The target is a DNA-binding transcriptional regulator of the Lrp family from Arthrobacter.

Target sequence: MRHLQQDGRASFSELAKALDTNRATVAAHVNALLESGEIRIVAAVHPRVLGLNCLAHVAVQLTGDPVPVLEAMEAMESPVFISQTTGPYHLAAELRMPTLASMYEQTELIRALPQVASVNVTVYERVIRSFFLGAEPKLMDLELDEYDLRLMNLLQRDGRASFAEMAAAVGLSLSACRTRVLKLINANVMQIGAIRRRADTSQAMAFGFGLSTSGIEEAVRYLEGVPGAEFIVKCFGHYNLIATVGVASLGEFNRIAGGLRQLGSVATVDTWLHADIVRERYEKPLDTLVGAIAASQLA

Starting binder: GDRDDRSDDDRERERKRANLEMRKAFLEIILDALREMNKNDDGGNRRERQRWIRALEDWLDIVEELLEQLD

Folding the sequences together gives this model.
């Protein structure tokens, strides 16, 4: 599974080679993951379409037992990703909030928890690479109607729907559904992706990288050439660039970290291992939004 | 910087193409795996795999058209 996510982002040729060598074995594993629900193929809706205009990496330093903090964060709606990490911080999360003010309030609730020693918030300026997100949608020029939102909601939950099934579900022709899906993907409103319940990191490792660089484009080009680079974001804070990279070995990790340090523009490279991914949930319920938009458009 | 608007548009187009190529590769690998399972299938899930195949073929159609539009 990790192989499919990594290759879908960076290294098509490595997966094709592996598939050729052991086609039946790879096919059986992929099929088993789909049948068990361990992976789901869905359309991920861009958070800006949902009015979530403040995205942040939130690092949490703990003084004691992580369980109460993890339980509190899992009860919140805003964290779409939560992991236990190595290094001076012990938890990492991605939070999605409507505004900077609401991000402040949410992170202050986390800071107030008894076992939290500190919280470091790094606000995203622009996501450059993500398996689940495309480029920034242009919301001022984008008009979504009730049918668009119903298609988004359907596909967010299950990417198995053919155009014929979409048409039946929302009451449109097959060609109208295709045209609308094309519009949504082209405008970066949604992207097809895989959502996985991760078991542990012993089979595939995900490392976070925090960079301070005077040459953003140089660092981004390097990371875009890394086969396992799953996520790359420009941000504000101690780092101006954060990435998540999947690797098969510590040797591969060392080569990537060393390569980044050799770039003339990169001043610092901080790293953390995502040792236990507690939450990886990018879909959001759209029912309230669909209802509100439908009501305003039918008035 | 010394970059003009055309250079920024070219960079964004390159990233959009790279994103679509990544998604195409992902869809093709999953689709190939499901088709391989159906060749040798004696299990109870052939119809479910065929439903997946039709949906993935539709997704691939979208991605391929968007790649064509970038050229």
């Amino acid at each position: 599974m990790r192989h499919l996510q990594q290759d879908g982002r960076a290294s098509f040729s490595e997966l094709a080679k592996a598939l050729d060598t052991n086609r039946a074995t790879v096919a059986a594993h992929v099929n088993a993951l789909l049948e068990s629900g361990e992976i789901r193929i869905v359309a991920a809706v861009h958070p800006r379409v949902l009015g979530l205009n403040c995205l942040a990496h939130v690092a949490v330093q703990l003084t004691g037992d992580p369980v109460p903090v993890l339980e509190a964060m899992e009860a919140m709606e805003s964290p779409v990703f939560i992991s236990q990490t190595t290094g001076p911080y012990h938890l990492a999360a991605e939070l999605r909030m409507p505004t900077l003010a609401s991000m402040y309030e949410q992170t202050e609730l986390i800071r107030a928890l008894p076992q939290v020693a500190s919280v470091n918030v790094t606000v995203y300026e622009r996501v450059i690479r993500s398996f689940f997100l495309g480029a920034e949608p242009k919301l001022m020029d984008l008009e979504l109607d009730e049918y668009d939102l119903r298609l988004m909601n359907l596909l967010q939950r299950d990417g198995r729907a053919s155009f014929a099934e979409m048409a039946a579900a929302v009451g449109l022709s097959l060609s109208a559904c295709r045209t609308r899906v094309l519009k949504l993907i082209n405008a970066n409103v949604m992207q097809i992706g895989a959502i996985r319940r991760r078991a542990d990191t012993s089979q595939a490792m995900a490392f976070g990288f925090g960079l301070s660089t005077s040459g953003i484009e140089e660092a981004v080009r390097y990371l875009e050439g890394v086969p396992g680079a799953e996520f790359i974001v420009k941000c504000f804070g101690h780092y101006n660039l954060i990435a998540t990279v999947g690797v098969a070995s510590l040797g591969e990790f060392n080569r990537i970290a060393g390569g980044l340090r050799q770039l003339g523009s990169v001043a610092t490279v901080d790293t953390w291992l995502h040792a236990d991914i507690v939450r990886e949930r990018y879909e959001k319920p759209l029912d309230t939004l669909v209802g509100a938009i439908a009501a305003s458009q039918l008035a | 910087g010394d970059r003009d608007d055309r250079s920024d548009d070219d960079r964004e187009r390159e990233r959009k193409r790279a994103n679509l190529e990544m998604r195409k590769a992902f869809l093709e690998i999953i689709l190939d795996a499901l088709r391989e399972m159906n060749k040798n299938d004696d299990g109870g899930n052939r119809r479910e795999r065929q439903r997946w195949i039709r949906a993935l073929e539709d997704w691939l159609d979208i991605v391929e058209e968007l790649l064509e539009q970038l050229d």

All structures and binding outcomes here were predicted by computation, and none was measured.

## Variant 1

M22R, R23V, M37K and K39R altered the starting binder's first helix. Met22 had rested on target Phe131, Arg23 had hydrogen-bonded to target Ser130, Phe131, Gln191 and Ile192, and Met37 had covered target Ala27, Ala28 and Asn31. Lys39 had no regular partner.

Predicted recognition of the target was much poorer, and the starting binder remained the current lead. Val23 only leaned on target Ile192, and Lys37 barely reached the surface. Arg22 and Arg39 sat near target Arg129 and Arg23, respectively, suggesting charge repulsion.

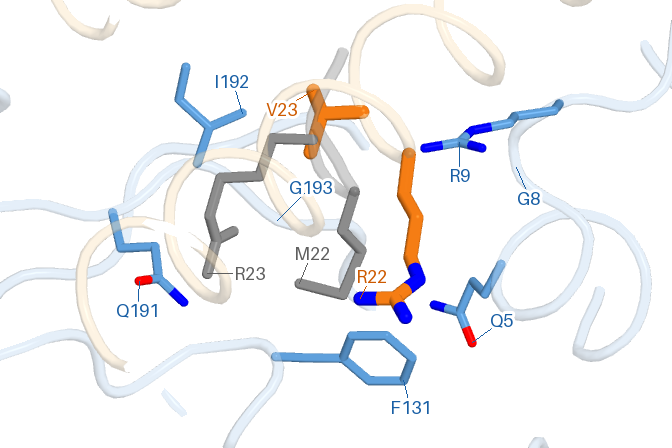
R23V and M22R near target Phe131, Gln191 and Ile192, with old side chains gray, new ones orange and target residues blue. Only one of the repeated predictions is pictured each time, with dashes for its possible hydrogen bonds; the description keeps to bonds found in a majority of the models.

## Variant 2

The mutations were L27N, E36D, D58W and E65M. Leu27 had grazed target Ile192, and Asp58 had hydrogen-bonded to the backbone of target Phe163. Glu36 and Glu65 had formed salt bridges with target Arg23 and Arg178, respectively.

The set weakened predicted binding greatly and was dropped. The binder shifted, with Asn27 bonding to target Ala194 and Trp58 lying against target Ser162 and Phe163. These contacts probably could not repay the loss of both salt bridges.

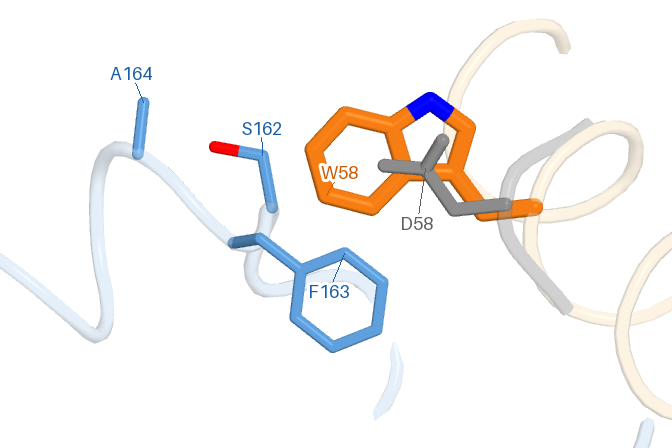
D58W beside target Ser162, Phe163 and Ala164.

## Variant 3

This variant combined E12R, N19S, A33R and N45Q. Glu12 and Asn19 had only brushed the target, Ala33 had nestled against target Ala27 and Val30, and Asn45 had hydrogen-bonded to target Glu35.

The binder's modelled hold was far weaker, so the lead stayed. Arg33 lay against target Asn31 instead, while the other new residues found no steady partners. Arginine may have been too large for alanine's nonpolar niche.

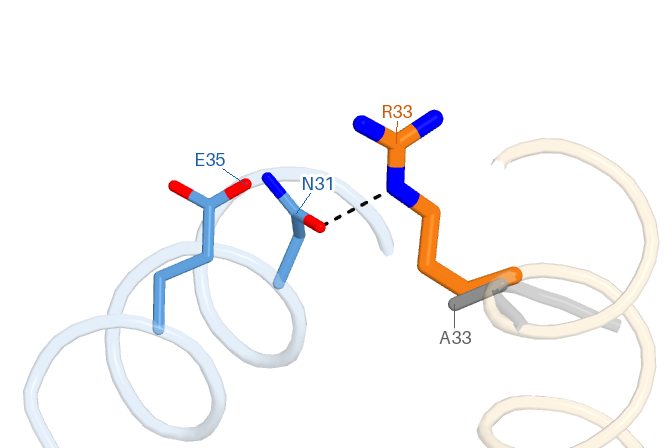
A33R near target Asn31 and Glu35, with the old binder superimposed on the new pose.

## Variant 4

K16P, F26V, E28Q and I62F came together. Lys16 had hydrogen-bonded to target Asn186, and Glu28 had been free. Phe26 had contacted target Ile41, Phe131 and Ala194, and Ile62 target Phe163, Val181, Leu182 and Ile185.

The predicted grip was much looser, and nothing was kept. No reliable pose emerged to explain this, although proline can disrupt a helix and two nonpolar contact residues had changed size.

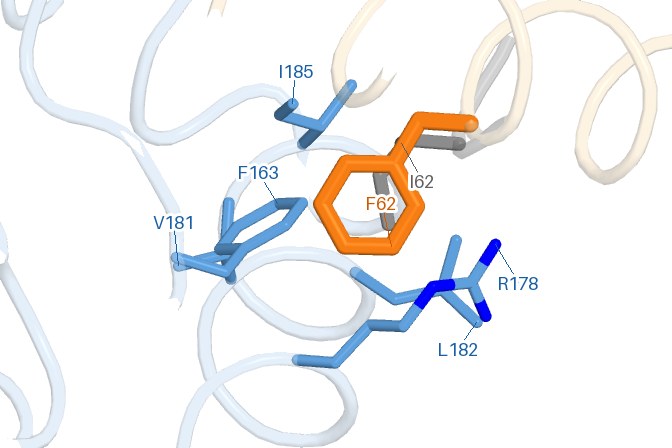
I62F among target Phe163, Val181, Leu182 and Ile185.

## Variant 5

The mutations were R15V, M37Q, L56A and E65S. Arg15 had paired with target Glu224 and touched target Ile128, while Leu56 had skimmed target Ile41. Met37 had covered target Ala27, Ala28 and Asn31, and Glu65 had paired with target Arg178.

Computed recognition was far poorer, leaving the lead unchanged. Val15 and Ala56 lost touch with the target, Gln37 kept only target Asn31, and Ser65 replaced a salt bridge with a hydrogen bond. Lost packing and charge pairing probably added up.

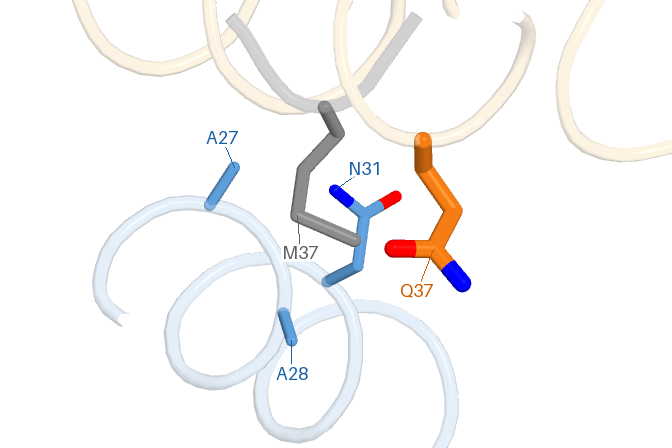
M37Q beside target Ala27, Ala28 and Asn31.

## Variant 6

This variant carried M22F, I30V, A33K and A55P. Met22 had touched target Phe131, Ile30 target Ile41, Ala33 target Ala27 and Val30, and Ala55 target Arg160.

These mutations sharply weakened predicted binding and were discarded. The binder moved, bringing its Val30 onto the target's Val30 and Lys33 onto target Leu34. Pro55 touched target Arg160, Ala161 and Ser162, but may have distorted the second helix.

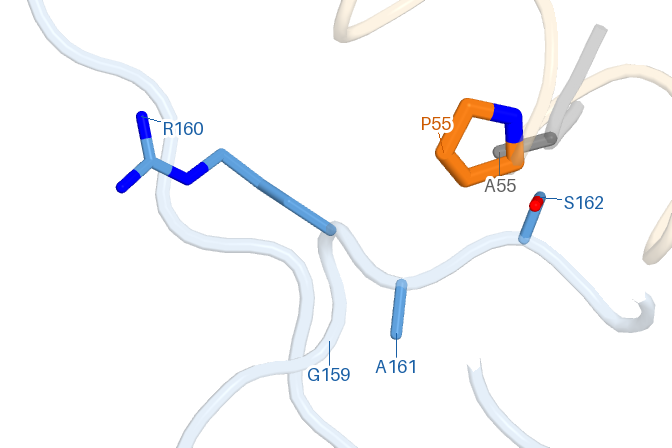
A55P beside target Arg160, Ala161 and Ser162.

## Variant 7

I30W, W52Y, A55Q and W59I were introduced. Ile30 and Trp52 had shared target Ile41, with Trp52 also reaching target Leu34 and, like Ala55, target Arg160. Trp59 had sat among target Ala43, Leu155, Val181, Ile185 and Ile192, bonding to the backbone of target Gly159.

The expected hold was much weaker, and the lead stood. Trp30 packed broadly and Gln55 bonded to target Ala161, but Tyr52 kept only target Arg160, and Ile59 touched just target Phe163 and Ile192. Isoleucine likely underfilled the pocket, and it lacked tryptophan's hydrogen-bonding ring nitrogen.

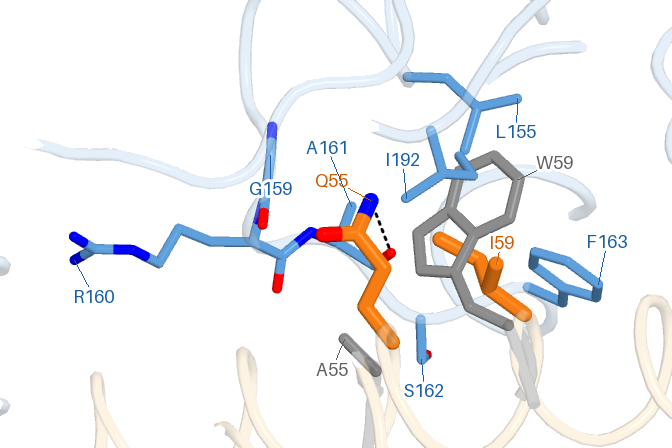
W59I and A55Q near target Leu155, Gly159, Ala161, Phe163 and Ile192.

## Variant 8

The mutations were R11S, A25W, R51K and E65W. Arg11 and Ala25 had no lasting contacts, whereas Arg51 and Glu65 had paired with target Glu165 and Arg178, respectively.

The modelled grip was far looser, so the set was dropped. Trp25 reached target Gly8, Arg9 and Ala10, but neither Lys51 nor Trp65 kept its salt bridge. Those losses, along with binder Arg49's bridge to target Glu35, may have outweighed the gain.

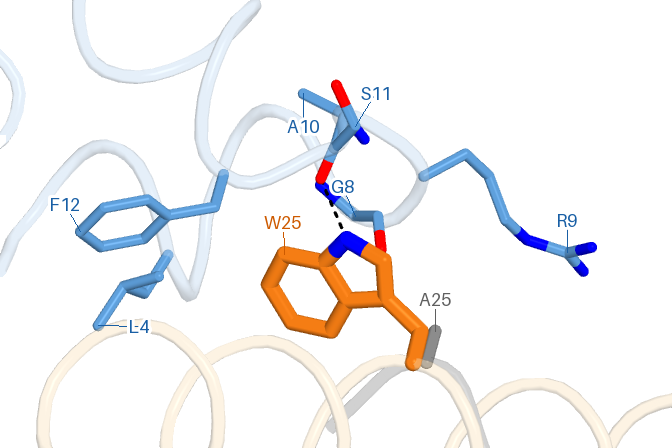
A25W beside target Gly8, Arg9 and Ala10.

## Variant 9

This variant combined E12Q, D58F, I62M and L66E. Glu12 had grazed target Ala135, and Asp58 had bonded to target Phe163. Ile62 and Leu66 had both covered target Leu182 and Ile185.

Predicted recognition was much poorer, and the lead was retained. Without a dependable pose the cause was uncertain, though Glu66 plausibly put a charge against a nonpolar patch.

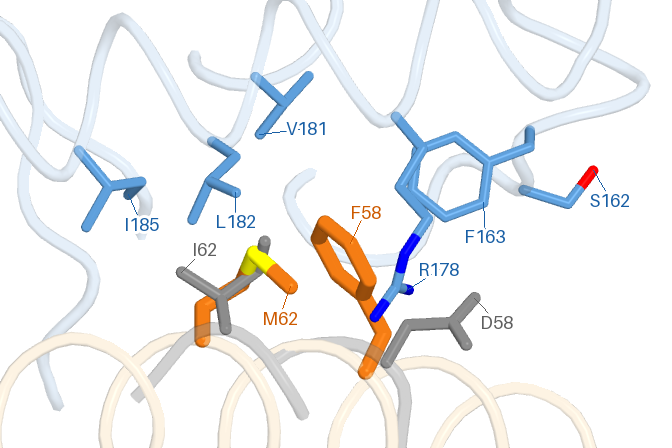
I62M and D58F near target Phe163, Val181, Leu182 and Ile185.

## Variant 10

R23H, A33F, W52V and E65Y were tested together. Arg23 had made hydrogen bonds around target Ser130 and Gln191, and Ala33 had touched target Ala27 and Val30. Trp52 had spanned target Leu34, Ile41 and Arg160, and Glu65 had paired with target Arg178.

The combination greatly weakened computed binding and was not adopted. It could not be placed on the target with confidence, so no contacts explained the result. Crowding at position 33 and lost packing at 52 were possibilities.

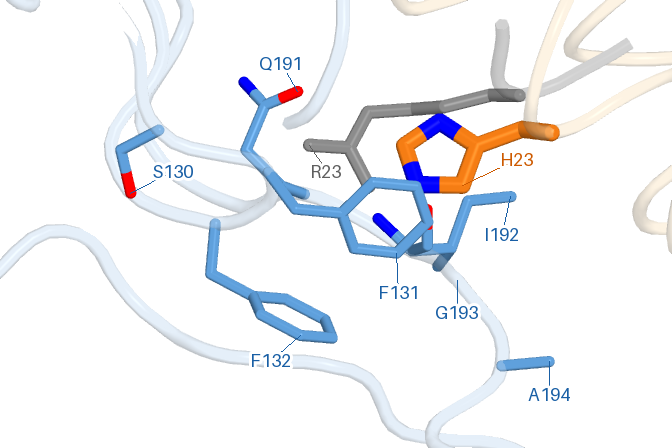
R23H near target Ser130, Phe131, Gln191 and Ile192.

## Variant 11

The mutations were R15W, R23T, A25E and L56Y. Arg15 had contacted target Ile128 and Glu224, and Arg23 had bonded to target Ser130, Phe131, Gln191 and Ile192. Ala25 had been free, and Leu56 had skimmed target Ile41.

The binder's predicted hold was stronger, and all four mutations entered the current lead. In a shifted pose, Trp15 lay against target Arg129, Ser130 and Glu230 and bonded to the Ser130 backbone. Thr23 touched target Ile192, Glu25 met target Arg9, and Tyr56 covered target Leu34, Ile41 and Arg160. The broader aromatic packing probably helped, though no mutation was tested alone. Binder Arg23's hydrogen bonds were dispensable in this combination.

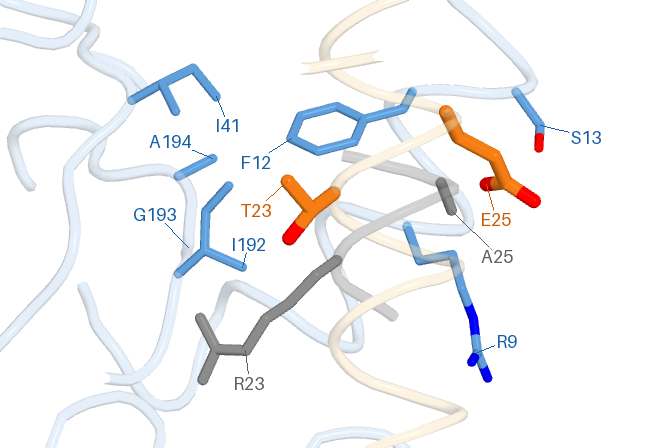
R23T and A25E near target Arg9, Phe12 and Ile192.

## Variant 12

L20F, F26V, R49D and D58Y were made in the new lead. Phe26 had contacted target Phe12, Ile39, Ile41, Ala194 and Arg196, and Asp58 had bonded to target Phe163. Leu20 had brushed target Ile192, and Arg49 target Asn31 and Glu35.

The modelled grip was looser, and the lead stayed. Phe20 settled on target Ile192 and Tyr58 reached target Leu174 and Arg178, but Asp49 had no partner. Val26 kept only target Ile41 and Ala194, suggesting it was too small for the site.

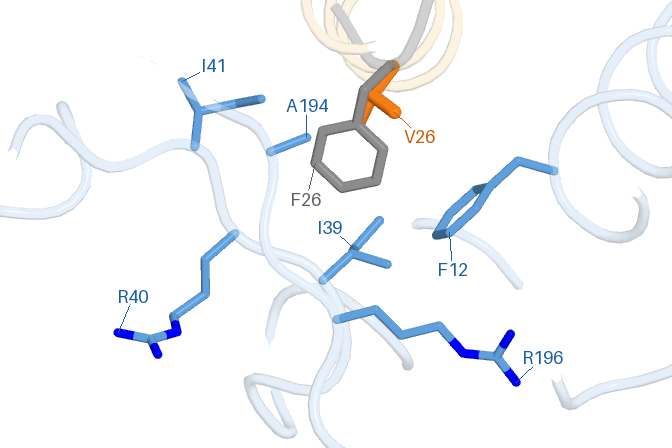
F26V among target Phe12, Ile39, Ile41, Ala194 and Arg196.

## Variant 13

This variant carried K16D, A18Q, R51M and Y56W. Lys16 had hydrogen-bonded to target Ile185 and Asn188, Arg51 had paired with target Glu165, and Tyr56 had covered target Leu34, Ile41 and Arg160. Ala18 had been free.

Computed recognition was far poorer, and none was kept. Trp56 still packed against target Leu34 and Ile41, but Asp16, Gln18 and Met51 made only glancing contact. The lost polar interactions were a likely cost.

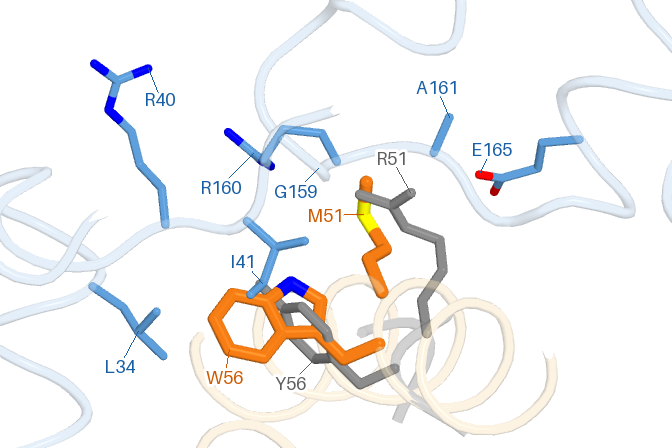
Y56W and R51M near target Leu34, Ile41, Arg160 and Glu165.

## Variant 14

The mutations were A18R, M22E, I30L and M37I. Ala18 had no partner, and Met22 had touched target Gln5, Arg9 and Phe131. Ile30 had rested on target Leu34 and Ile41, and Met37 on target Ala27, Ala28 and Asn31.

Together they strengthened predicted binding, and the variant became the current lead. Arg18 bonded to the backbone of target Pro227, and Glu22 formed a salt bridge with target Arg196. These links may have outweighed the like charges nearby, target Arg129 and Glu230. Leu30 and Ile37 preserved most of the nonpolar packing.

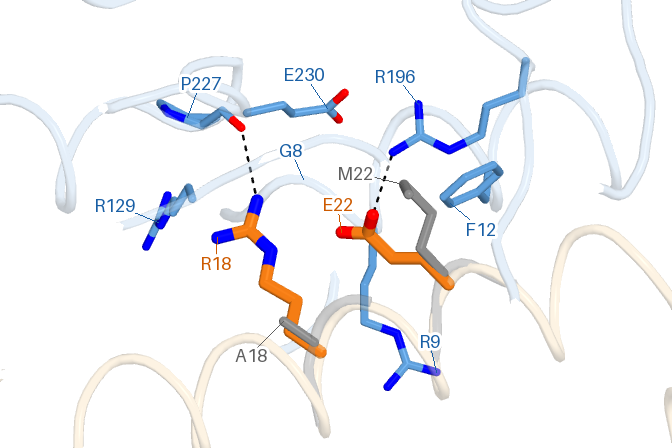
M22E and A18R near target Arg129, Arg196, Pro227 and Glu230.

## Variant 15

W15R, E22M, E25A and Y56L restored four starting residues. Trp15 had contacted target Arg129, Ser130 and Glu230, and Tyr56 target Ile41. Glu22 and Glu25 had paired with target Arg196 and Arg9, respectively.

The expected hold was much weaker, so the reversions were rejected. Arg15 regained target Glu224, but Met22, Ala25 and Leu56 scarcely touched the target. This supported the replaced aromatics and glutamates as a group, without singling one out.

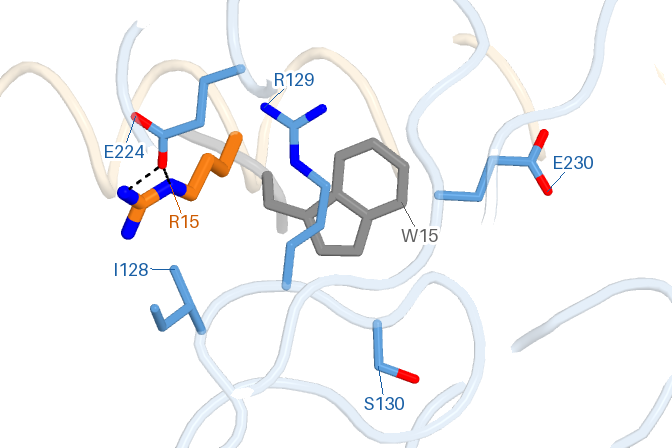
W15R near target Arg129, Ser130, Glu224 and Glu230.

## Variant 16

E21S, F26Y, A33L and Q69E were introduced. Glu21 had grazed target Arg9, and Phe26 had sat among target Phe12, Ile39, Ile41, Ala194 and Arg196. Ala33 had touched target Ala27 and Val30, and Gln69 had bonded to target Asn186.

The predicted grip was looser, and the lead was unchanged. Glu69 kept its bond and Leu33 reached target Leu15 and Ala16. However, Tyr26 traded target Ile39 and Ile41 for Arg197, and binder Leu30 left target Leu34 and Ile41. The larger side chains may have disturbed this nonpolar cluster.

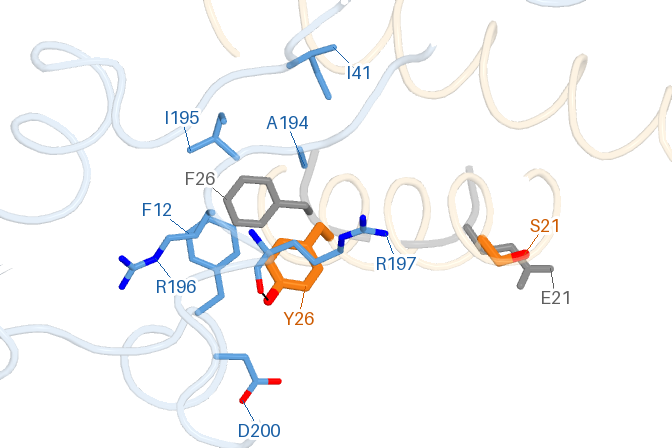
F26Y and E21S, with target Phe12, Ile41, Arg196 and Arg197.

## The resulting design

Variant 14 was the best overall, carrying R15W, A18R, M22E, R23T, A25E, I30L, M37I and L56Y. Its interface was modelled with confidence, and its predicted binding was far better than the starting binder's.

Final binder: GDRDDRSDDDREREWKRRNLEETKEFLEILLDALREINKNDDGGNRRERQRWIRAYEDWLDIVEELLEQLD

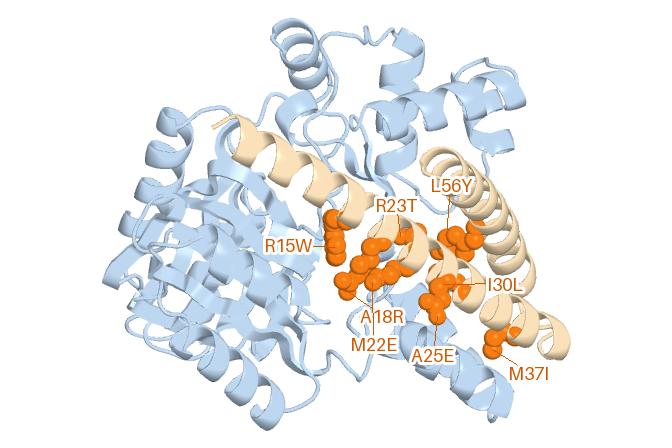
The final complex, with the target pale blue, the binder pale orange and side chains that differ from the start as orange spheres.

## What the predictions favored

Because mutations always came in groups, each preference is an inference. The predictions favored a nonpolar core, with binder Phe26, Leu30 and Tyr56 around target Ile41, and a small Ala33 and nonpolar Ile37 by target Ala27. On the second helix, they favored Trp52 against target Arg160, Trp59 in the pocket by target Leu155 and Ile192, and aliphatic Ile62 and Leu66 over target Leu182. Binder Trp15 extended the interface to target Arg129 and Ser130.

Around this core, they favored acidic binder residues facing the target's arginines: Glu22 to Arg196, Glu25 to Arg9, Glu36 to Arg23 and Glu65 to Arg178. Binder Arg51 complemented target Glu165, while binder Lys16, Arg18 and Asp58 bonded to the target's backbone.

The changes to avoid, on these predictions, were helical prolines, smaller residues at binder positions 26, 52 or 59, bulk at 33, charge at 37 or 66, and trading salt bridges or the Asp58 hydrogen bond for greasy side chains.